Designing a minibinder against an SRPBCC domain-containing protein

The target is an SRPBCC domain-containing protein from a Deltaproteobacteria bacterium, and the sequence used here may be a single domain of it. Its binding site combines the N-terminal strand with a neighboring helical stretch near the C-terminus.

Target sequence: MREIHTEIEIAAGKDAVWSVLTDFAAYPDWNPFLHTVAAELHPGAAVAMTIVVGTRTFEGDARMLRVVPEREMRWAGPISRLKGIVFRGEHYFMLEELAPGRVRLLHGEHFGGLSLPLIGGWMGRTLAPAYVAMNVALKRRAETAIAAAR

The starting minibinder, 93 residues long: PNEIEVKVKLTGFDDDDDDDDDDGLAAAVALVLNIVLKAHGYDVSFSEDPSASDVAKYFKDFVRDYNDHHHYKIDLSVTVEDGTKTIILRIRN

A model of the two together, with the target as the first chain:
């Protein structure tokens, strides 16, 4: 099983970061990786998403696995078990509070499927930077929201 | 005196990639640096396809020169062990 794991420190509280992370309707405004996400925030919910990686755009689906407010959001897809034999992912977002007004975002994915030997180099070169791009954009948006909130 | 720390950890990607030396890692480092530098308002970017034979030295030399010309202290660490590649980038004012 392969994993991409990223971390970034954000100068905002877990509530502010969680609010940006879970406001899916706003994703097209800021998120360079997950252009759209549609889901209810509970385990079992279907997740529909548009994903941008490099110059390519993909549509994907997943099932929400965990939602722990201000702490963890996790989903796994594709929903189709047959497609999952070829390629599957369990995507996670976790927040660790470092101090009041400072959190660490953990953002990553565990991968499986028979296609991994063919695409592994491409995945490292393209997906890891895409996750980092999302993390930086989320950091900026959350920190900007705090600065504006007097 | 904000410290920005970005960490990327890739696990299990070496098992199936016999061509895996500096090229794939260099591209990831370049893109991470470009993303972080752009986020700080710098109009400087690495090429993600340096043809240099020692790509790791190239990025270390660039970071050193950049730090000498700016008030930031960029600290880049790249490690590889047991099929895990770890990139840690820190920026301090």
């Amino acid at each position: 099983m392969r994993e991409i794991h990223t971390e970034i420190e954000i100068a905002a509280g877990k509530d502010a970061v969680w609010s940006v992370l879970t406001d899916f309707a706003a994703y097209p405004d800021w998120n360079p990786f997950l252009h759209t996400v549609a889901a209810e925030l509970h385990p079992g919910a279907a997740v529909a998403m548009t994903i941008v990686v490099g110059t390519r755009t993909f549509e994907g689906d997943a099932r929400m696995l965990r939602v722990v407010p201000e702490r963890e959001m996790r989903w796994a897809g594709p929903i189709s078990r047959l497609k999952g034999i070829v390629f599957r992912g369990e995507h996670y977002f976790m927040l660790e509070e470092l101090a009041p007004g400072r959190v660490r975002l953990l953002h990553g994915e565990h991968f499986g499927g028979l296609s991994l030997p063919l695409i592994g180099g491409w995945m490292g070169r393209t997906l890891a930077p895409a996750y980092v791009a999302m993390n930086v954009a989320l950091k900026r948006r959350a920190e900007t929201a705090i600065a504006a909130a007097r | 005196p904000n410290e920005i720390e970005v960490k990327v950890k890739l696990t299990g990607f070496d098992d199936d990639d016999d061509d895996d030396d500096d090229d794939g890692l260099a591209a990831a480092v370049a893109l991470v640096l470009n993303i972080v530098l752009k986020a700080h308002g710098y109009d400087v970017s690495f090429s993600e396809d340096p043809s240099a034979s020692d790509v790791a030295k190239y990025f270390k030399d660039f970071v050193r020169d950049y730090n000498d010309h700016h008030h930031y202290k960029i600290d880049l660490s790249v490690t590889v062990e047991d099929g895990t590649k770890t990139i840690i980038l820190r920026i301090r004012n």

The binder's first strand pairs with the target's, with binder K7, K9 and T11 making backbone hydrogen bonds to target E7, H5 and E3. The binder's first helix rests against target R125, P129, V132, A133 and V136.

Each step edits the incumbent, the best design so far, and is compared with it. All edits are in the binder. Every structure and every change in binding comes from prediction, not from measurement.

Step 1 makes V8→N in the first strand, where the valine rests against target T6. The variant is predicted to bind far more weakly, and the edit is dropped. No reliable binding pose emerges. Asparagine is polar and less suited to a strand than valine, so it probably disturbs both the packing and the strand pairing.

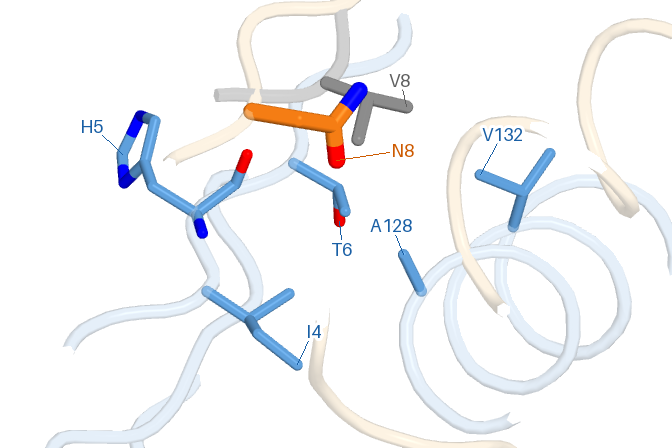
V8→N laid onto the earlier pose, with the old side chain gray, the new one orange, and target I4, H5, T6, A128 and V132 blue. In every panel, a dashed line is a polar contact in that particular model; only those that persist from model to model count as bonds in the text.

Step 2 combines D16→Q and K38→A. D16, in a loop, forms a salt bridge with target R2, while K38, in the first helix, has no lasting target contact. The variant scores about level with the incumbent, which stays. Neither new residue engages the target, suggesting that the salt bridge contributes little.

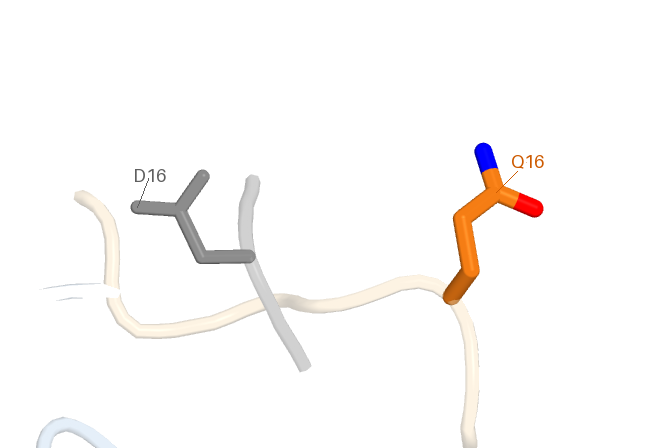
D16→Q, with the old binder laid onto the new pose and no target residue near enough to draw.

Step 3 tries K9→R and D17→H. K9 pairs through its backbone with target H5, and loop residue D17 has no regular target partner. The prediction is essentially unchanged, and neither edit is kept. R9 preserves the backbone bond and adds packing against H5, with no evident net benefit.

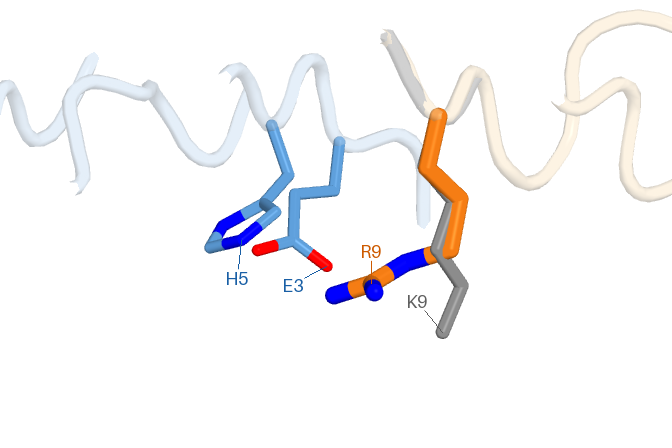
K9→R beside target E3 and H5.

Step 4 pairs K9→R with D16→Q, changing the residues that bond to target H5 and R2. The two designs come out about even, so the starting design remains the incumbent. R9 packs against H5 and forms a salt bridge with target E3, while Q16 only grazes target G121. One salt bridge may offset the other, or both may be worth little, as is common near solvent.

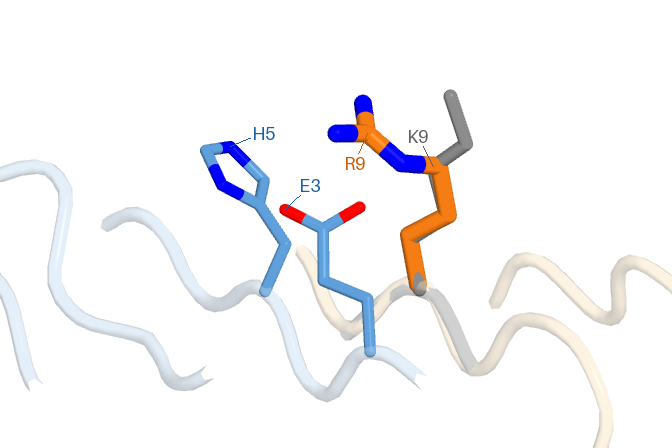
K9→R in this variant, with target E3 and H5.

Step 5 makes L10→P and I35→V. Strand residue L10 touches target I4, and helix residue I35 touches target P129, V132 and A133. The variant scores far below the incumbent and is set aside. It cannot be placed on the target with confidence. Proline is the likelier culprit, since it lacks a backbone NH and distorts strands, but the two edits are not separated.

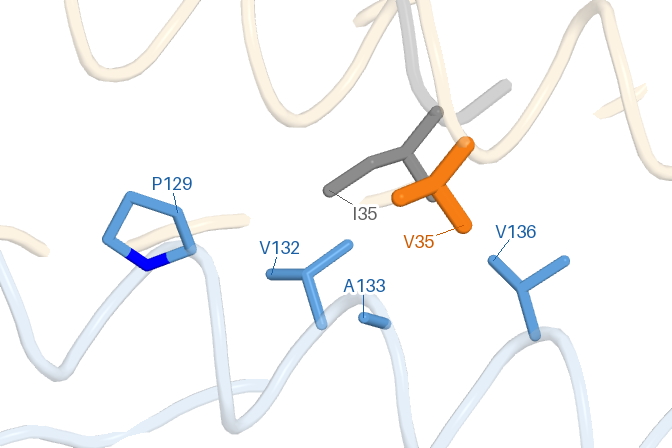
I35→V with target P129, V132, A133 and V136.

Step 6 brings K9→I, at the position paired with target H5, and A39→S, where the alanine meets target V136. This design is predicted to bind more tightly, and both edits enter the incumbent. I9 keeps the backbone bond and packs against H5, while S39 makes a backbone hydrogen bond to target R140. Arginine also packed against H5 without a gain, so the preference of beta-branched isoleucine for strands may be what matters, though the serine could share the credit.

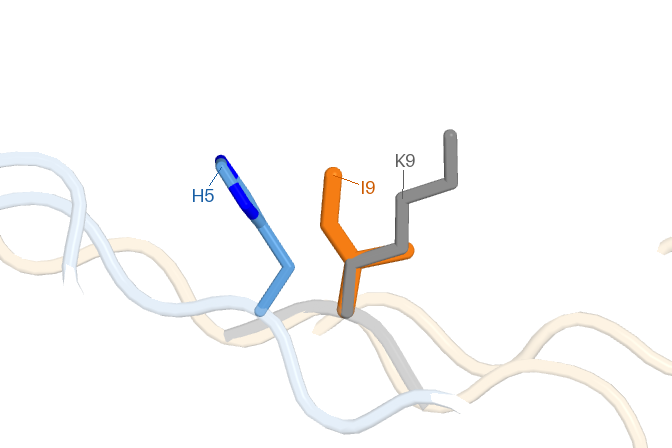
K9→I next to target H5.

Step 7 introduces K7→Q and G12→Q. K7 pairs with and lies against target E7, and G12, just past the strand, makes a backbone hydrogen bond to target R2. The variant comes out far behind in the prediction and is discarded. No trustworthy pose remains. Glycine may allow a backbone turn that glutamine resists, and removing the lysine may cost an attraction to acidic E7.

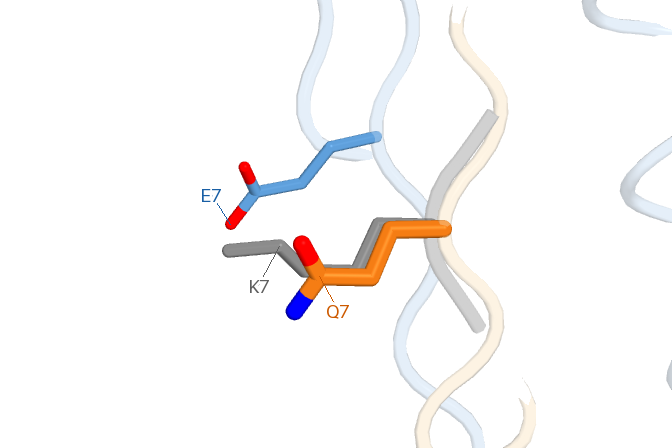
K7→Q next to target E7.

Step 8 makes the single edit V32→I in the first helix, where the valine contacts target P129 and V132. It scores above the incumbent and takes its place. I32 touches the same two residues, so its extra carbon probably fills this nonpolar patch more completely. Here the gain can be assigned to one edit.

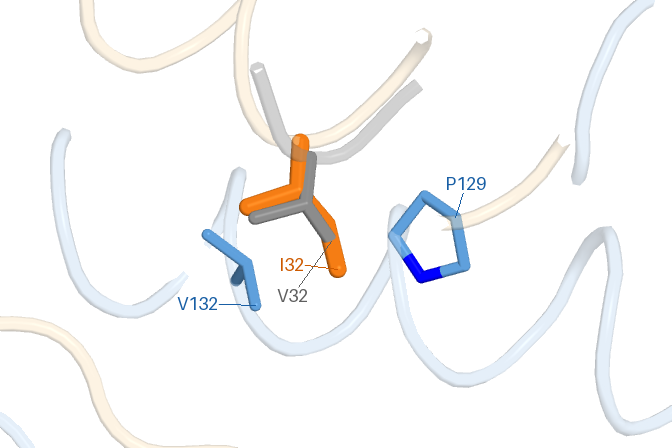
V32→I against target P129 and V132.

Step 9 tests G12→D, at the backbone contact with target R2, together with I32→Y, over target P129 and V132. Binding is predicted to be far weaker, and the incumbent stands. The model finds no dependable pose. Tyrosine may be too large for a space that suits isoleucine, although losing the glycine could also be responsible.

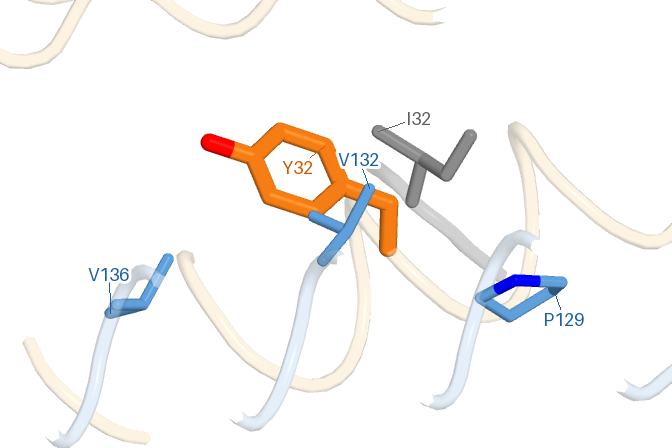
I32→Y with target P129, V132 and V136.

Step 10 makes L31→M, at a helix position that leans on target P129. The variant scores about the same, and leucine is retained. M31 also meets P129, suggesting that either medium-sized nonpolar side chain can serve.

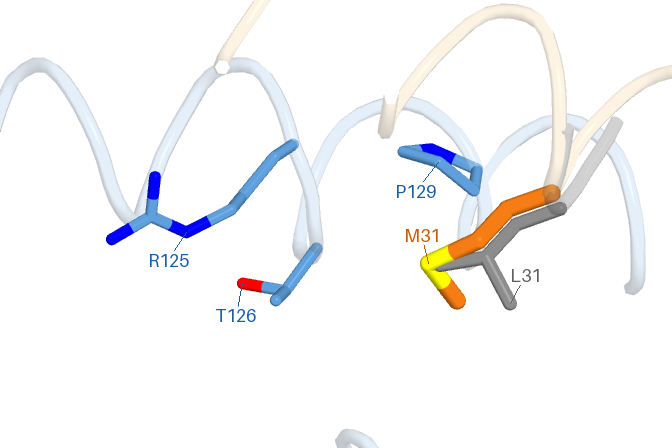
L31→M near target R125, T126 and P129.

Step 11 combines L10→R and D16→K. L10 lies against target I4, while D16 no longer holds a steady target contact in this incumbent. The variant falls far behind in the prediction and is dropped. Its placement is uncertain. Arginine puts a charge at a nonpolar contact, a plausible cause given that position 16 tolerated glutamine, though lysine there might also repel target R2.

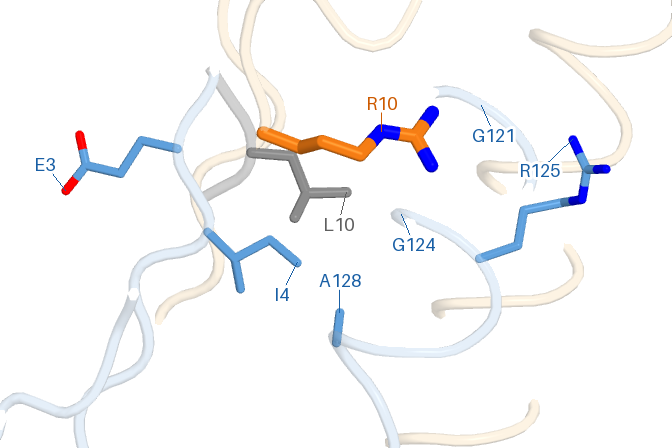
L10→R among target E3, I4, G121, G124, R125 and A128.

Step 12 makes E5→L and I35→F. Strand residue E5 sits near the like charge of target E9, and I35 now contacts target P129, A133 and V136. The result scores far below the incumbent, so neither edit survives. L5 only brushes target E7, I8 and E9, F35 retains just A133, and binder I4 loses its packing against target I8 and K139. The rigid ring probably fits poorly against the target helix and shifts the binder, but the leucine may contribute.

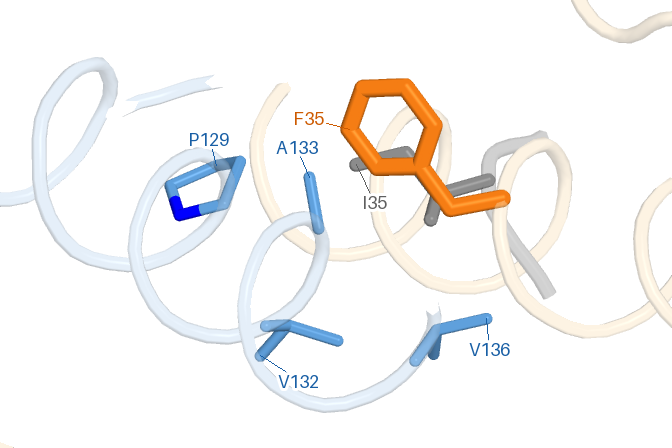
I35→F with target P129, V132, A133 and V136.

Step 13 tries V8→I, again at the valine touching target T6. The variant is predicted to bind more weakly, and valine stays. Binder I8 keeps T6 and also reaches target V132, so an added contact need not be a gain. Together with the asparagine result, this suggests a nonpolar space that valine already fills.

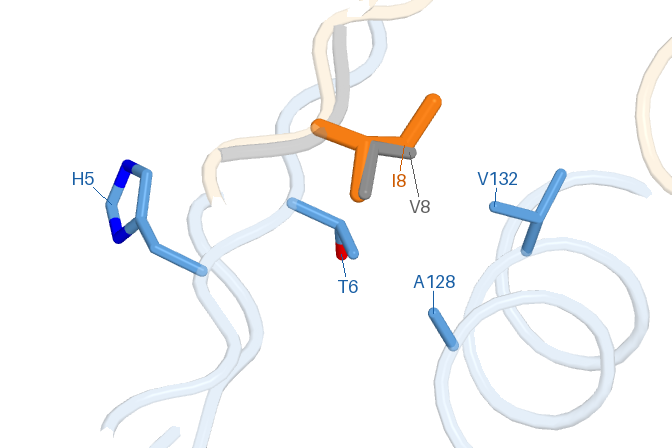
V8→I with target H5, T6, A128 and V132.

Step 14 pairs E3→D with G12→R. Binder E3, in a loop, grazes target K139, and G12 bonds to target R2. The pair comes out behind in the prediction and is not kept. D3 still only grazes K139, whereas R12 lies against target M1 and loses the R2 bond. That loss is a plausible cause, though it is not isolated.

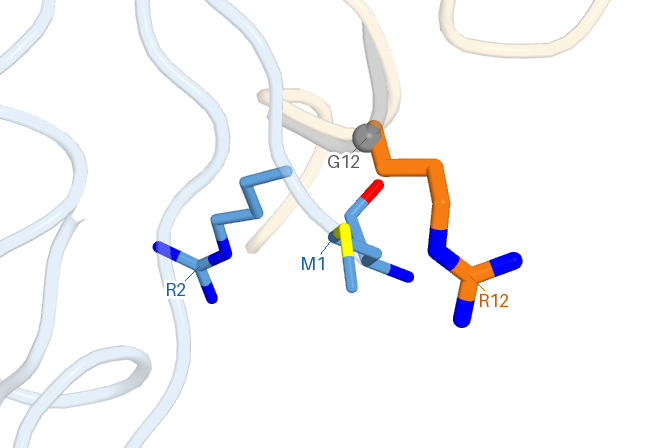
G12→R beside target M1 and R2.

Step 15 makes E5→N, next to acidic target E9, and V63→K, at a second-helix position with no lasting target contact. The variant comes out ahead in the prediction and becomes the incumbent, carrying both edits. N5 packs against E9, pairs with its backbone and makes a further hydrogen bond to it. Binder E3 gains a backbone hydrogen bond to target K139, while binder I4 loses its packing there. K63 stays off the target, so relieving repulsion and extending the strand pairing is the likelier explanation, although an effect of K63 on the fold is possible.

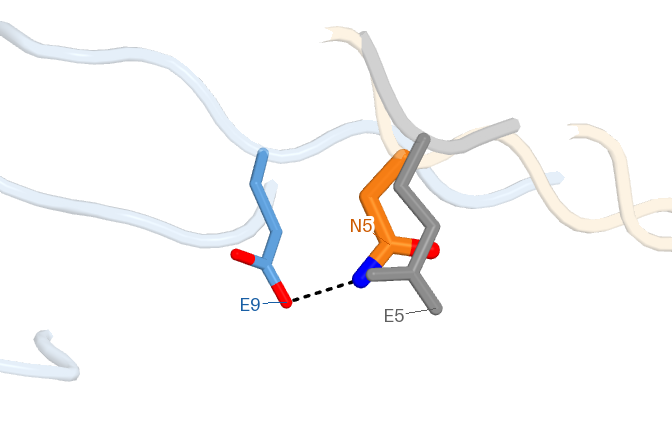
E5→N next to target E9.

Step 16 tests L31→Y and I35→T. L31 touches target P129, and I35 spans target P129, V132, A133 and V136. The design is predicted to bind far more weakly and is set aside. Y31 adds a contact with target R125, but T35 keeps only V132 and A133, and binder N5 loses a hydrogen bond to target E9. Smaller, more polar threonine probably covers the patch poorly, and the bulky tyrosine may also displace the helix.

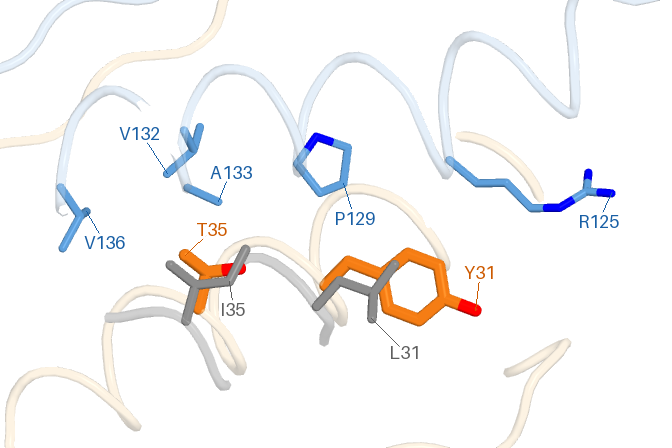
I35→T and L31→Y with target R125, P129, V132, A133 and V136.

Step 17 makes S47→D in a loop and R64→P in the second helix, where neither original residue has a regular target partner. The variant scores far below the incumbent and is discarded. The new residues also stay off the target, so contacts do not explain the result. Proline may break the helix and unsettle the fold.

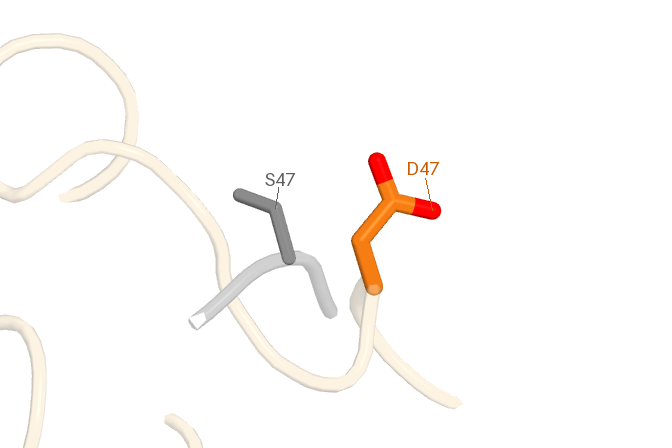
S47→D, with the old binder laid onto the new pose and no target residue within drawing range.

Step 18 combines H40→N in the first helix with N67→I in the second, neither in steady contact with the target. The prediction puts the variant far behind, and the incumbent holds. The new residues do not engage the target either, yet binder N5 loses a hydrogen bond to target E9 and binder I35 loses target V136. An indirect shift in the binder's helices may be responsible.

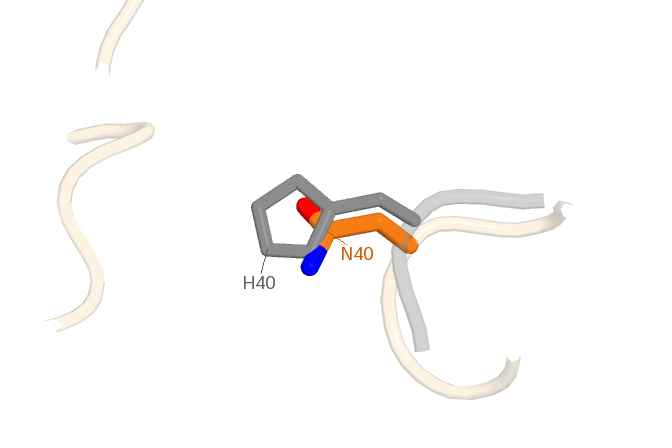
H40→N, with no target residue close enough to draw.

The best design overall is the one from step 15, which carries E5→N, K9→I, V32→I, A39→S and V63→K. It scores far above the starting design, and its interface is predicted with confidence.

Final sequence: PNEINVKVILTGFDDDDDDDDDDGLAAAVALILNIVLKSHGYDVSFSEDPSASDVAKYFKDFKRDYNDHHHYKIDLSVTVEDGTKTIILRIRN

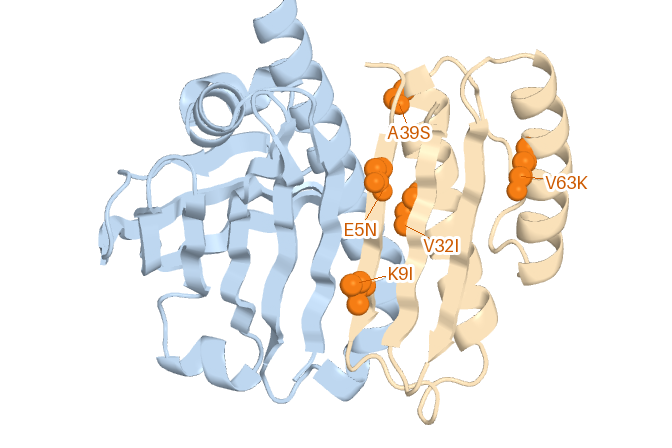
The whole final complex, with the target pale blue, the binder pale orange and the side chains that differ from the start as orange spheres.

Against this target, the predictions favor a binder strand that pairs along target E3 to E9. They prefer neutral, hydrogen-bonding asparagine at binder position 5 opposite target E9, valine at 8 against target T6, and isoleucine at 9 over target H5. Binder V6 and F13 add packing but were never varied. K7, L10 and G12 appear worth keeping, although each was changed only alongside another edit.

On the binder's first helix, the predictions favor medium-sized nonpolar side chains over target P129, V132, A133 and V136: leucine or methionine at 31, and isoleucine at 32 and 35. Salt bridges from positions 9 and 16 seem to matter little. The predictions, mostly from paired edits, argue against an acid facing target E9, aromatic rings on this helix face, polar or charged residues at 8, 10 or 35, and proline within a strand or helix. Even positions that never touch the target deserve care, since they may hold the strand and helix in place.